The target is a type 1 glutamine amidotransferase domain-containing protein from Vibrio; the sequence used here may represent just one of its domains.

Target sequence: MASYKVLLMVTSHGNLGFTKEMTGVDLVQLAICYAALDAYDVDVTACSVKGDMPPIDPLYDLEAEVNDGQLSVDRGALMKLLASSKRIVQIDCAEYDAVIVCGGYGALWDLTCDPDSVTLLDDFYSADKYICAFGHASGALIHVTREDDTSILAGRRVTGYSNGEELAGNRADAIPFFVEDELVRCEALYSKAENNQPHVEIDDRLITGQNTASVRCTIDALLVALKSLSIQKACSSP

The site combines helix and loop surfaces. Its helical part includes target W109, C113, P115, D116, V118 and E182, while loops supply G17, F18, K50, H143, D149 and P176. A binder here faces nonpolar patches interspersed with charges.

Starting binder, a 78-residue minibinder: MTEEQKEEVERILREREPDRSEKQIKLMVKIASAFYEFVLKGGVTDLEDLVGYIFLDEAEMYFDEESGSPKFRRRRRR

Predicted starting complex, target first:
Amino acid sequence: MASYKVLLMVTSHGNLGFTKEMTGVDLVQLAICYAALDAYDVDVTACSVKGDMPPIDPLYDLEAEVNDGQLSVDRGALMKLLASSKRIVQIDCAEYDAVIVCGGYGALWDLTCDPDSVTLLDDFYSADKYICAFGHASGALIHVTREDDTSILAGRRVTGYSNGEELAGNRADAIPFFVEDELVRCEALYSKAENNQPHVEIDDRLITGQNTASVRCTIDALLVALKSLSIQKACSSP
Amino acid sequence: MTEEQKEEVERILREREPDRSEKQIKLMVKIASAFYEFVLKGGVTDLEDLVGYIFLDEAEMYFDEESGSPKFRRRRRR
Repeated sequence: MASYKVLLMVTSHGNLGFTKEMTGVDLVQLAICYAALDAYDVDVTACSVKGDMPPIDPLYDLEAEVNDGQLSVDRGALMKLLASSKRIVQIDCAEYDAVIVCGGYGALWDLTCDPDSVTLLDDFYSADKYICAFGHASGALIHVTREDDTSILAGRRVTGYSNGEELAGNRADAIPFFVEDELVRCEALYSKAENNQPHVEIDDRLITGQNTASVRCTIDALLVALKSLSIQKACSSP
Repeated sequence: MTEEQKEEVERILREREPDRSEKQIKLMVKIASAFYEFVLKGGVTDLEDLVGYIFLDEAEMYFDEESGSPKFRRRRRR
């Protein structure tokens, strides 16, 4: 039995707004995340609104990253995991130690607003479990609230895909909102590094990464946090 | 969003999403209200289009530079 059970939450949304372009999961970010988890004794389950194979955003070229030696990942295992994604409505938060909301533009359309997705994140928050997000997926947190209806992000240190990074690309006119803007609107203590530089924020049970360069260190921070929590509980035994 | 507008959103949701629990309907009204207030800046919009955009994948939002505000456009294939 693995020491930790971690839930990966991925988008089911594949249409880039009103455009004729496809979007979906950022497979490069997800592969970095999976490779980091695979190096540890972690049992990984994927989930999404629709379940099964999520749409993959063609903007990101995992094959090129692997062929150039930039990333080492068991792609067969990763694709098998994604193909067996559970529907979010099938997930019982009690079975997992943490949730990781995975990046990709598609998350801006479904994971931010889908009532089952928001409810699941609220369940993890209410259970005082780690919530991890990177890239555009930090936007999935904007509608998660405390019992007093304030945002869970209010007063918390967080990061996510920056306006500078969004404006440097070609999709700003196609997306429903900028992640940075919405995190700030939620009264988060938002911070960022320069475009494409690693940046992670850790605040209690919230661990967020800005961009692709941040994914590995974001996941490492989660795993360190989970290990530290397990040691503290063992040392506190009667 | 006014209480009348929230009631209209709730009515639309119950009609369009009849299997949703009461707790989820309440959540969806809150999400719609937040979107109306903060993304649309309280701009005038059709509440059916708002619900269709946010929850039903029936419309897309674009920024209208002439008015300086977001607008909705129906999906061609649905």

Binder helix 2 makes most of the initial contacts, with help from the preceding loop, helix 3 and strand 1. Each round applies one or more replacements to the parent sequence, meaning the best design so far. All structures and binding effects described here are inferred by computation, not observed in experiments.

## Round 1: R20Y

Binder R20, in the loop before helix 2, packs against target P115 and forms a salt bridge with target D116. Replacing it with tyrosine is expected to reduce affinity. The variant has no reliable pose, so its contacts are unknown. Tyrosine could still lie against a proline, but it cannot supply a positive partner for D116, which is the likely cost.

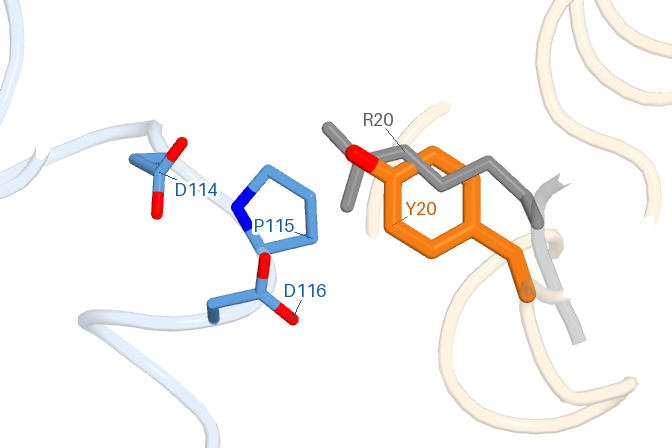
R20Y near target D114, P115 and D116, with the old side chain in gray, the new one in orange and target residues in blue. Dashes in these pictures mark polar contacts in a single prediction; only those that persist from model to model count as bonds in the text.

## Round 2: M28A

M28, on binder helix 2, also rests against target P115. With alanine here, the modelled interface deteriorates sharply, and the binder can no longer be placed with confidence. A methyl group probably falls short of the proline ring that the long, flexible methionine covers.

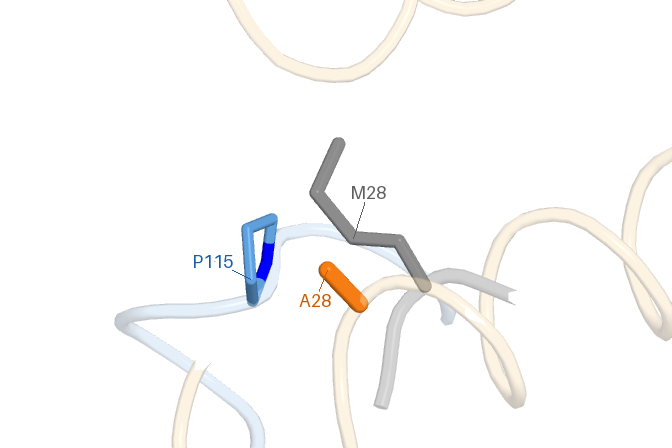
M28A beside target P115.

## Round 3: M28W and V39R

Two helix 2 residues change: M28, which contacts target P115, and V39, which grazes target P176 and E182. The pair comes out behind in the prediction. No dependable pose emerges. Tryptophan may be too bulky for the space beside P115, or arginine may fit poorly near P176 despite the neighboring acid; the two effects cannot be separated.

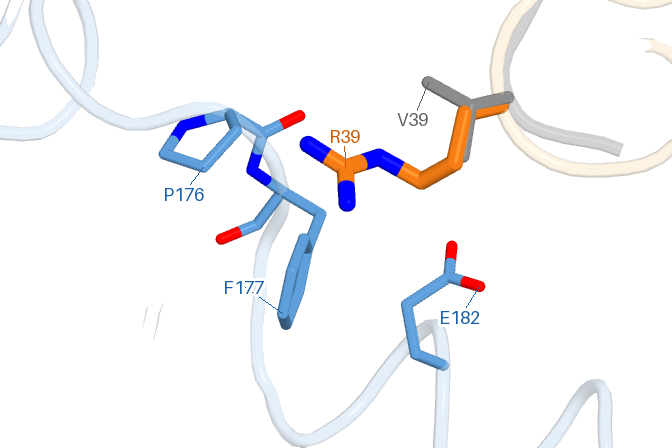
V39R near target P176, F177 and E182, with the variant laid onto the parent's pose.

## Round 4: F38E and Y53W

Binder F38, on helix 2, lies against target R185, and Y53, on helix 3, lightly touches target W109 and P176. Together these replacements are expected to reduce affinity greatly. The binding geometry becomes uncertain. Glutamate might seem a natural partner for arginine, but it gives up a broad nonpolar ring. The larger tryptophan at 53 could also be responsible.

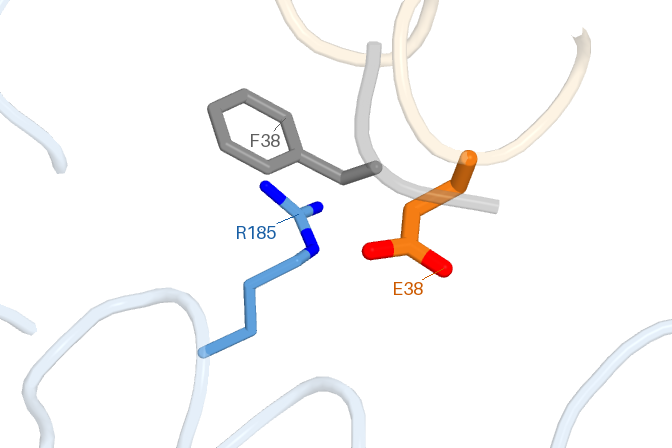
F38E near target R185, with the variant laid onto the parent's pose.

## Round 5: Q24K and F38D

On binder helix 2, Q24 hydrogen-bonds to target D116, while F38 meets target R185. This variant falls far behind in the prediction, leaving no trustworthy pose to inspect. Both replacements offer a charge opposite to that of the old partner, yet charge matching on paper is not enough. An acid at 38 has now featured in two large setbacks, though never alone.

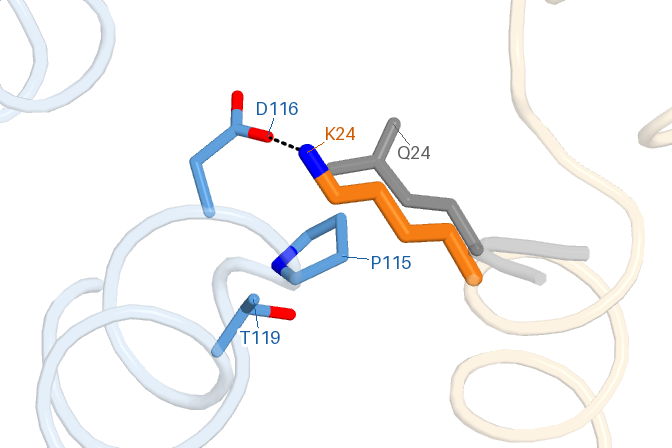
Q24K near target P115, D116 and T119.

## Round 6: I31T and Y53V

I31, on binder helix 2, packs against target C113 and H143; Y53 sits at the margin of target W109 and P176. With both side chains made smaller, predicted affinity is about unchanged, and the parent sequence stays.

T31 keeps only C113, V53 has no persistent contact, and the pose shifts. Binder K23 gains a salt bridge to target D122 and a hydrogen bond to target T145, while binder Q24 trades its bond to D116 for packing on P115. Binder K30 loses its salt bridge to target D149, and F38 leaves R185. These gains and losses may roughly cancel.

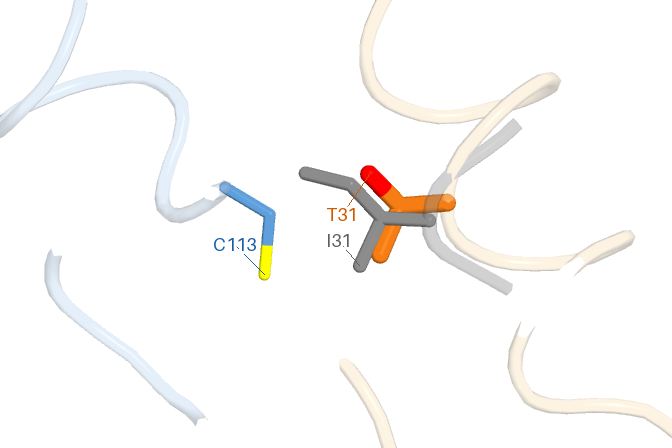
I31T beside target C113, with the old binder laid onto the new pose.

## Round 7: F38W

Binder F38, which rests on target R185, now becomes tryptophan with no accompanying change. The modelled interface improves, and F38W enters the parent sequence.

The pose shifts, and W38 packs against target G17, W109, I175 and P176 while hydrogen-bonding to the I175 backbone. Elsewhere, binder K23 pairs with target D122, and binder K30 parts from target D149. Tryptophan probably suits this region because it combines a wider nonpolar face with a ring NH donor that phenylalanine lacks.

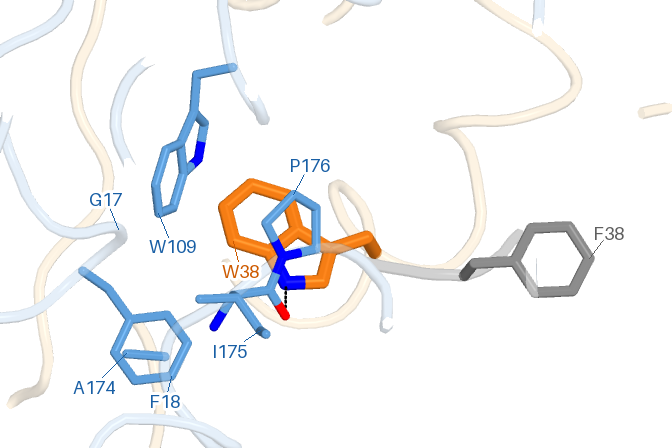
F38W among target G17, F18, W109, A174, I175 and P176, with the old binder laid onto the new pose.

## Round 8: K30H and Y62F

In the current parent sequence, K30 on helix 2 has no lasting target contact, and Y62 on strand 1 just brushes target F18. A large reduction in affinity is expected for this pair. H30 does pack against target H143, while F62 loses its light contact. These small differences do not explain so large a drop, but they show that adding a contact need not help a design.

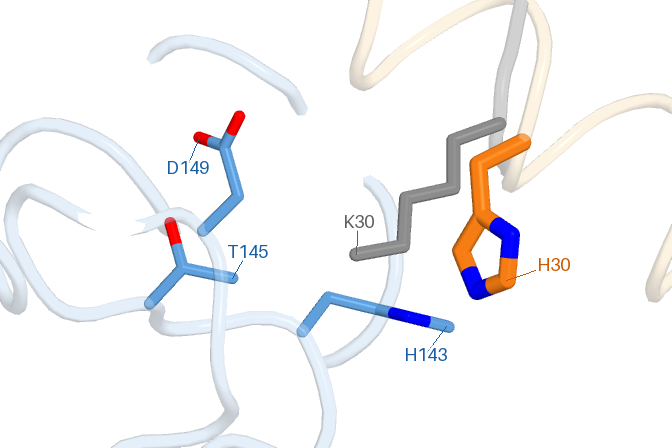
K30H near target H143, T145 and D149.

## Round 9: M28Y and M61I

Binder M28 covers target P115, and binder M61, on strand 1, packs against target F18. When both methionines are replaced, the modelled interface deteriorates severely and no pose is well defined. A rigid ring or a branched side chain may adapt less readily than methionine. Every variant at 28 has fallen behind, although only alanine was tested alone.

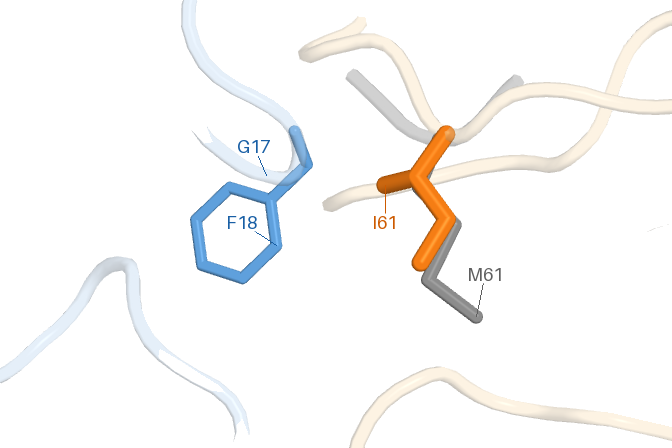
M61I near target G17 and F18, with the variant laid onto the parent's pose.

## Round 10: I54T and Y62K

I54, on binder helix 3, packs against target C113, and Y62 skims target F18. The prediction puts this variant behind its parent. T54 only grazes C113, and K62 makes no steady contact. Both replacements put more polar side chains beside nonpolar target residues, so weaker packing at either position is a plausible cause.

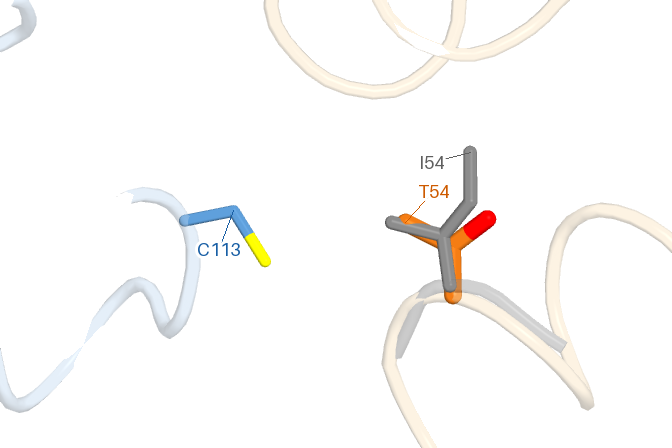
I54T beside target C113.

## Round 11: F55Y

Binder F55, on helix 3, makes only light contact with target C113 and P115. Adding a hydroxyl to its ring is expected to reduce affinity substantially. The variant cannot be positioned reliably. The hydroxyl may crowd its neighbors or be buried without a partner, either at the interface or within the binder. A lightly touching residue can still be a sensitive one.

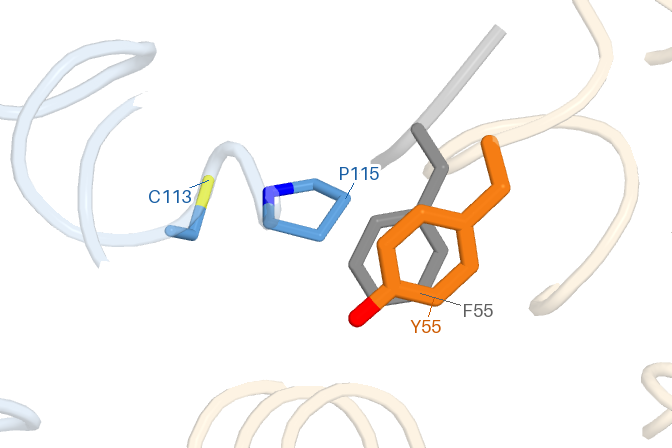
F55Y near target C113 and P115.

## Round 12: D57N

D57, in the binder loop after helix 3, forms a salt bridge with target K50. The asparagine variant comes out behind in the prediction. N57 holds no steady target contact. Because the two side chains are similar in size, the missing negative charge is the simplest explanation.

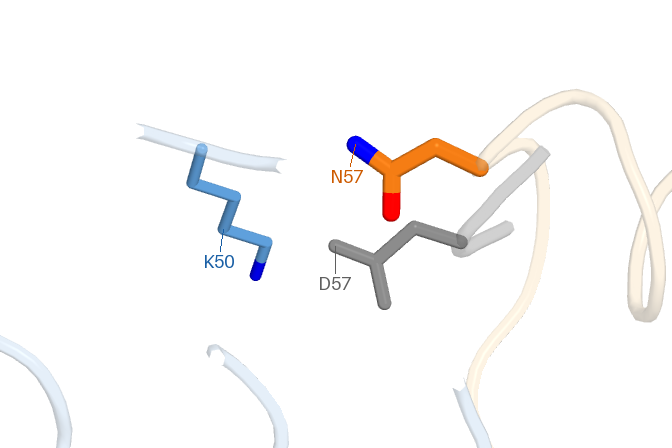
D57N near target K50.

## Round 13: K23H and F55Q

Binder K23, on helix 2, pairs with target D122, while F55 lies at the edge of target C113 and P115. Here the modelled interface deteriorates markedly, with no credible pose remaining. Histidine is shorter than lysine and mostly neutral, and glutamine replaces a nonpolar ring with an amide. Either could matter, though the result agrees with round 11 in suggesting that position 55 dislikes added polarity.

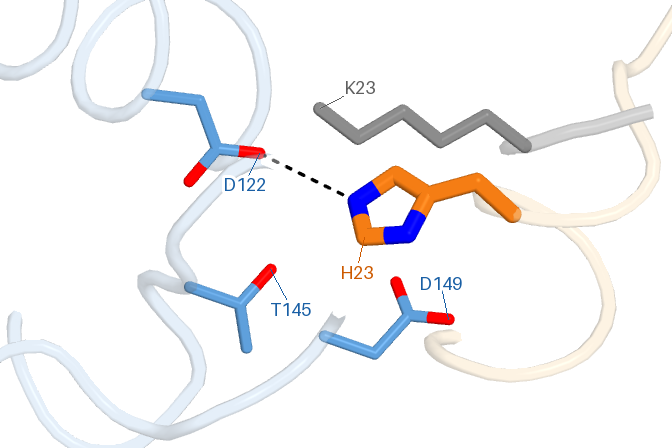
K23H near target D122, T145 and D149.

## Round 14: Y53L and Y62F

Both binder tyrosines make glancing contacts, Y53 with target W109 and Y62 with target F18. Replacing them is expected to reduce affinity. Neither new residue stays in touch with the target, and binder F35 loses its packing on target P176. All variants at 62 have come out behind, which hints at a role for this tyrosine, but each carried a second replacement.

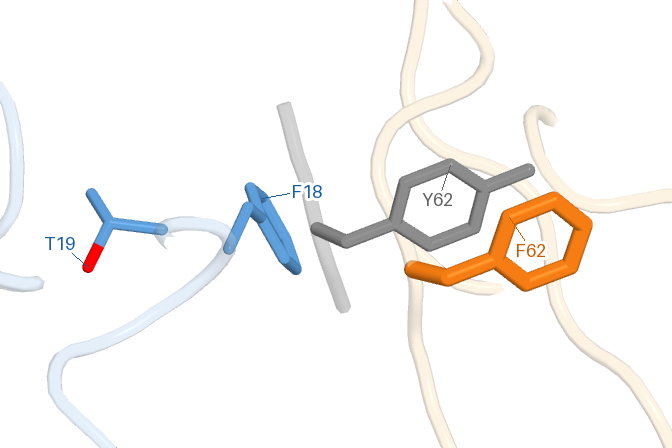
Y62F near target F18 and T19.

## Round 15: E15R and L56G

Neither E15, on binder helix 1, nor L56, in the loop after helix 3, has a steady target contact. The pair comes out ahead in the prediction, and both replacements join the parent sequence.

The new residues also stay off the target, but binder W38 changes partners. It leaves target G17 and W109, packs against I142 and F177, and hydrogen-bonds to E182. The salt bridge from binder K23 to target D122 disappears. A more flexible loop or altered charge within the binder might let W38 settle differently, but neither replacement can be credited individually.

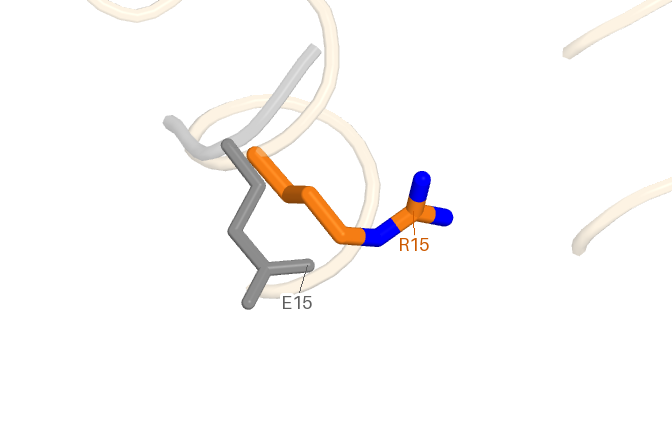
E15R, with no target residue close enough to be drawn.

## Round 16: T45V and D49L

Binder T45, in the loop before helix 3, and D49, within that helix, have no regular contact with the target. Making both nonpolar is expected to enhance affinity, and both replacements are carried forward. V45 and L49 remain off the target, so contacts do not explain the gain. Better packing within the binder is one possibility.

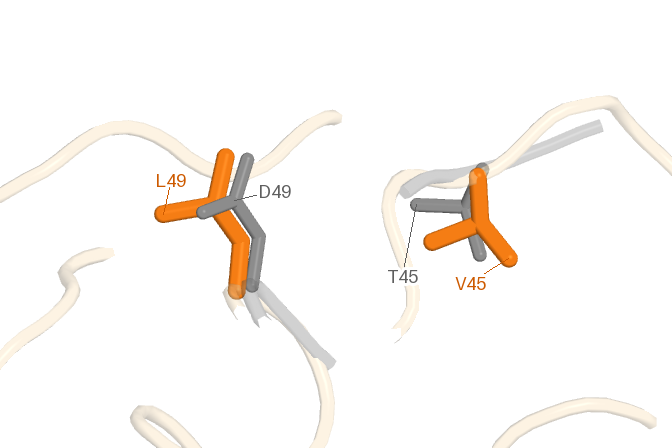
T45V and D49L, with no target residue close enough to be drawn.

## Round 17: V44S and F72L

V44, in a binder loop, and F72, on strand 2, likewise lack steady target contacts. This variant comes out about level in the prediction, so the parent sequence is retained. Neither new residue engages the target. Binder D57 loses its salt bridge to target K50 without an evident net cost, suggesting that this pairing is not essential in every context.

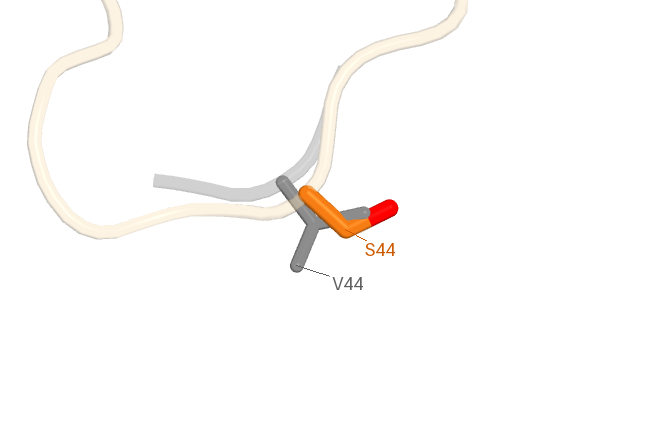
V44S, with no target residue close enough to be drawn.

## What the target wants

The best design is the one from round 16, carrying E15R, F38W, T45V, D49L and L56G. It comes out far ahead of the starting binder in the prediction, with a confidently modelled interface.

Final sequence: MTEEQKEEVERILRRREPDRSEKQIKLMVKIASAFYEWVLKGGVVDLELLVGYIFGDEAEMYFDEESGSPKFRRRRRR

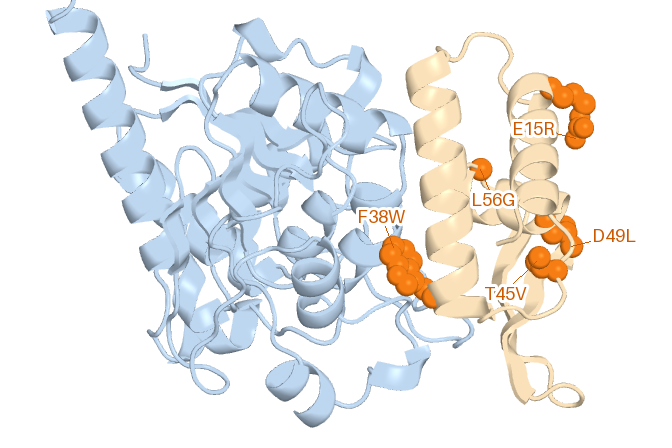
The whole final complex, with the target in pale blue, the binder in pale orange and side chains that differ from the start as orange spheres.

The predictions favor close nonpolar packing around target P115, supplied by binder L27, M28 and F55, with I31 covering neighboring C113 and H143. Methionine at 28 and phenylalanine at 55 are worth keeping. At binder position 38 they favor tryptophan, which packs against target I142, P176 and F177 and hydrogen-bonds to E182. Binder F35, V39 and Y53 extend this patch over target P176 and W109, while binder M61, F63 and P70 gather around target F18, though their individual contributions are untested.

Polar contacts complete the modelled interface. Target D116 takes a positive charge from binder R20 and a hydrogen bond from Q24. Binder K26 pairs with target D149, and binder D57 with target K50. Binder R73 sits near the like charge of target K20, a possible weakness that no round examines.

The predictions argue against removing the charge at binder positions 20 or 57, cutting 28 down to alanine, or adding polarity at 55. With less certainty, since these replacements came in pairs, they also disfavor acids at 38, aromatic rings at 28 and the loss of tyrosine at 62.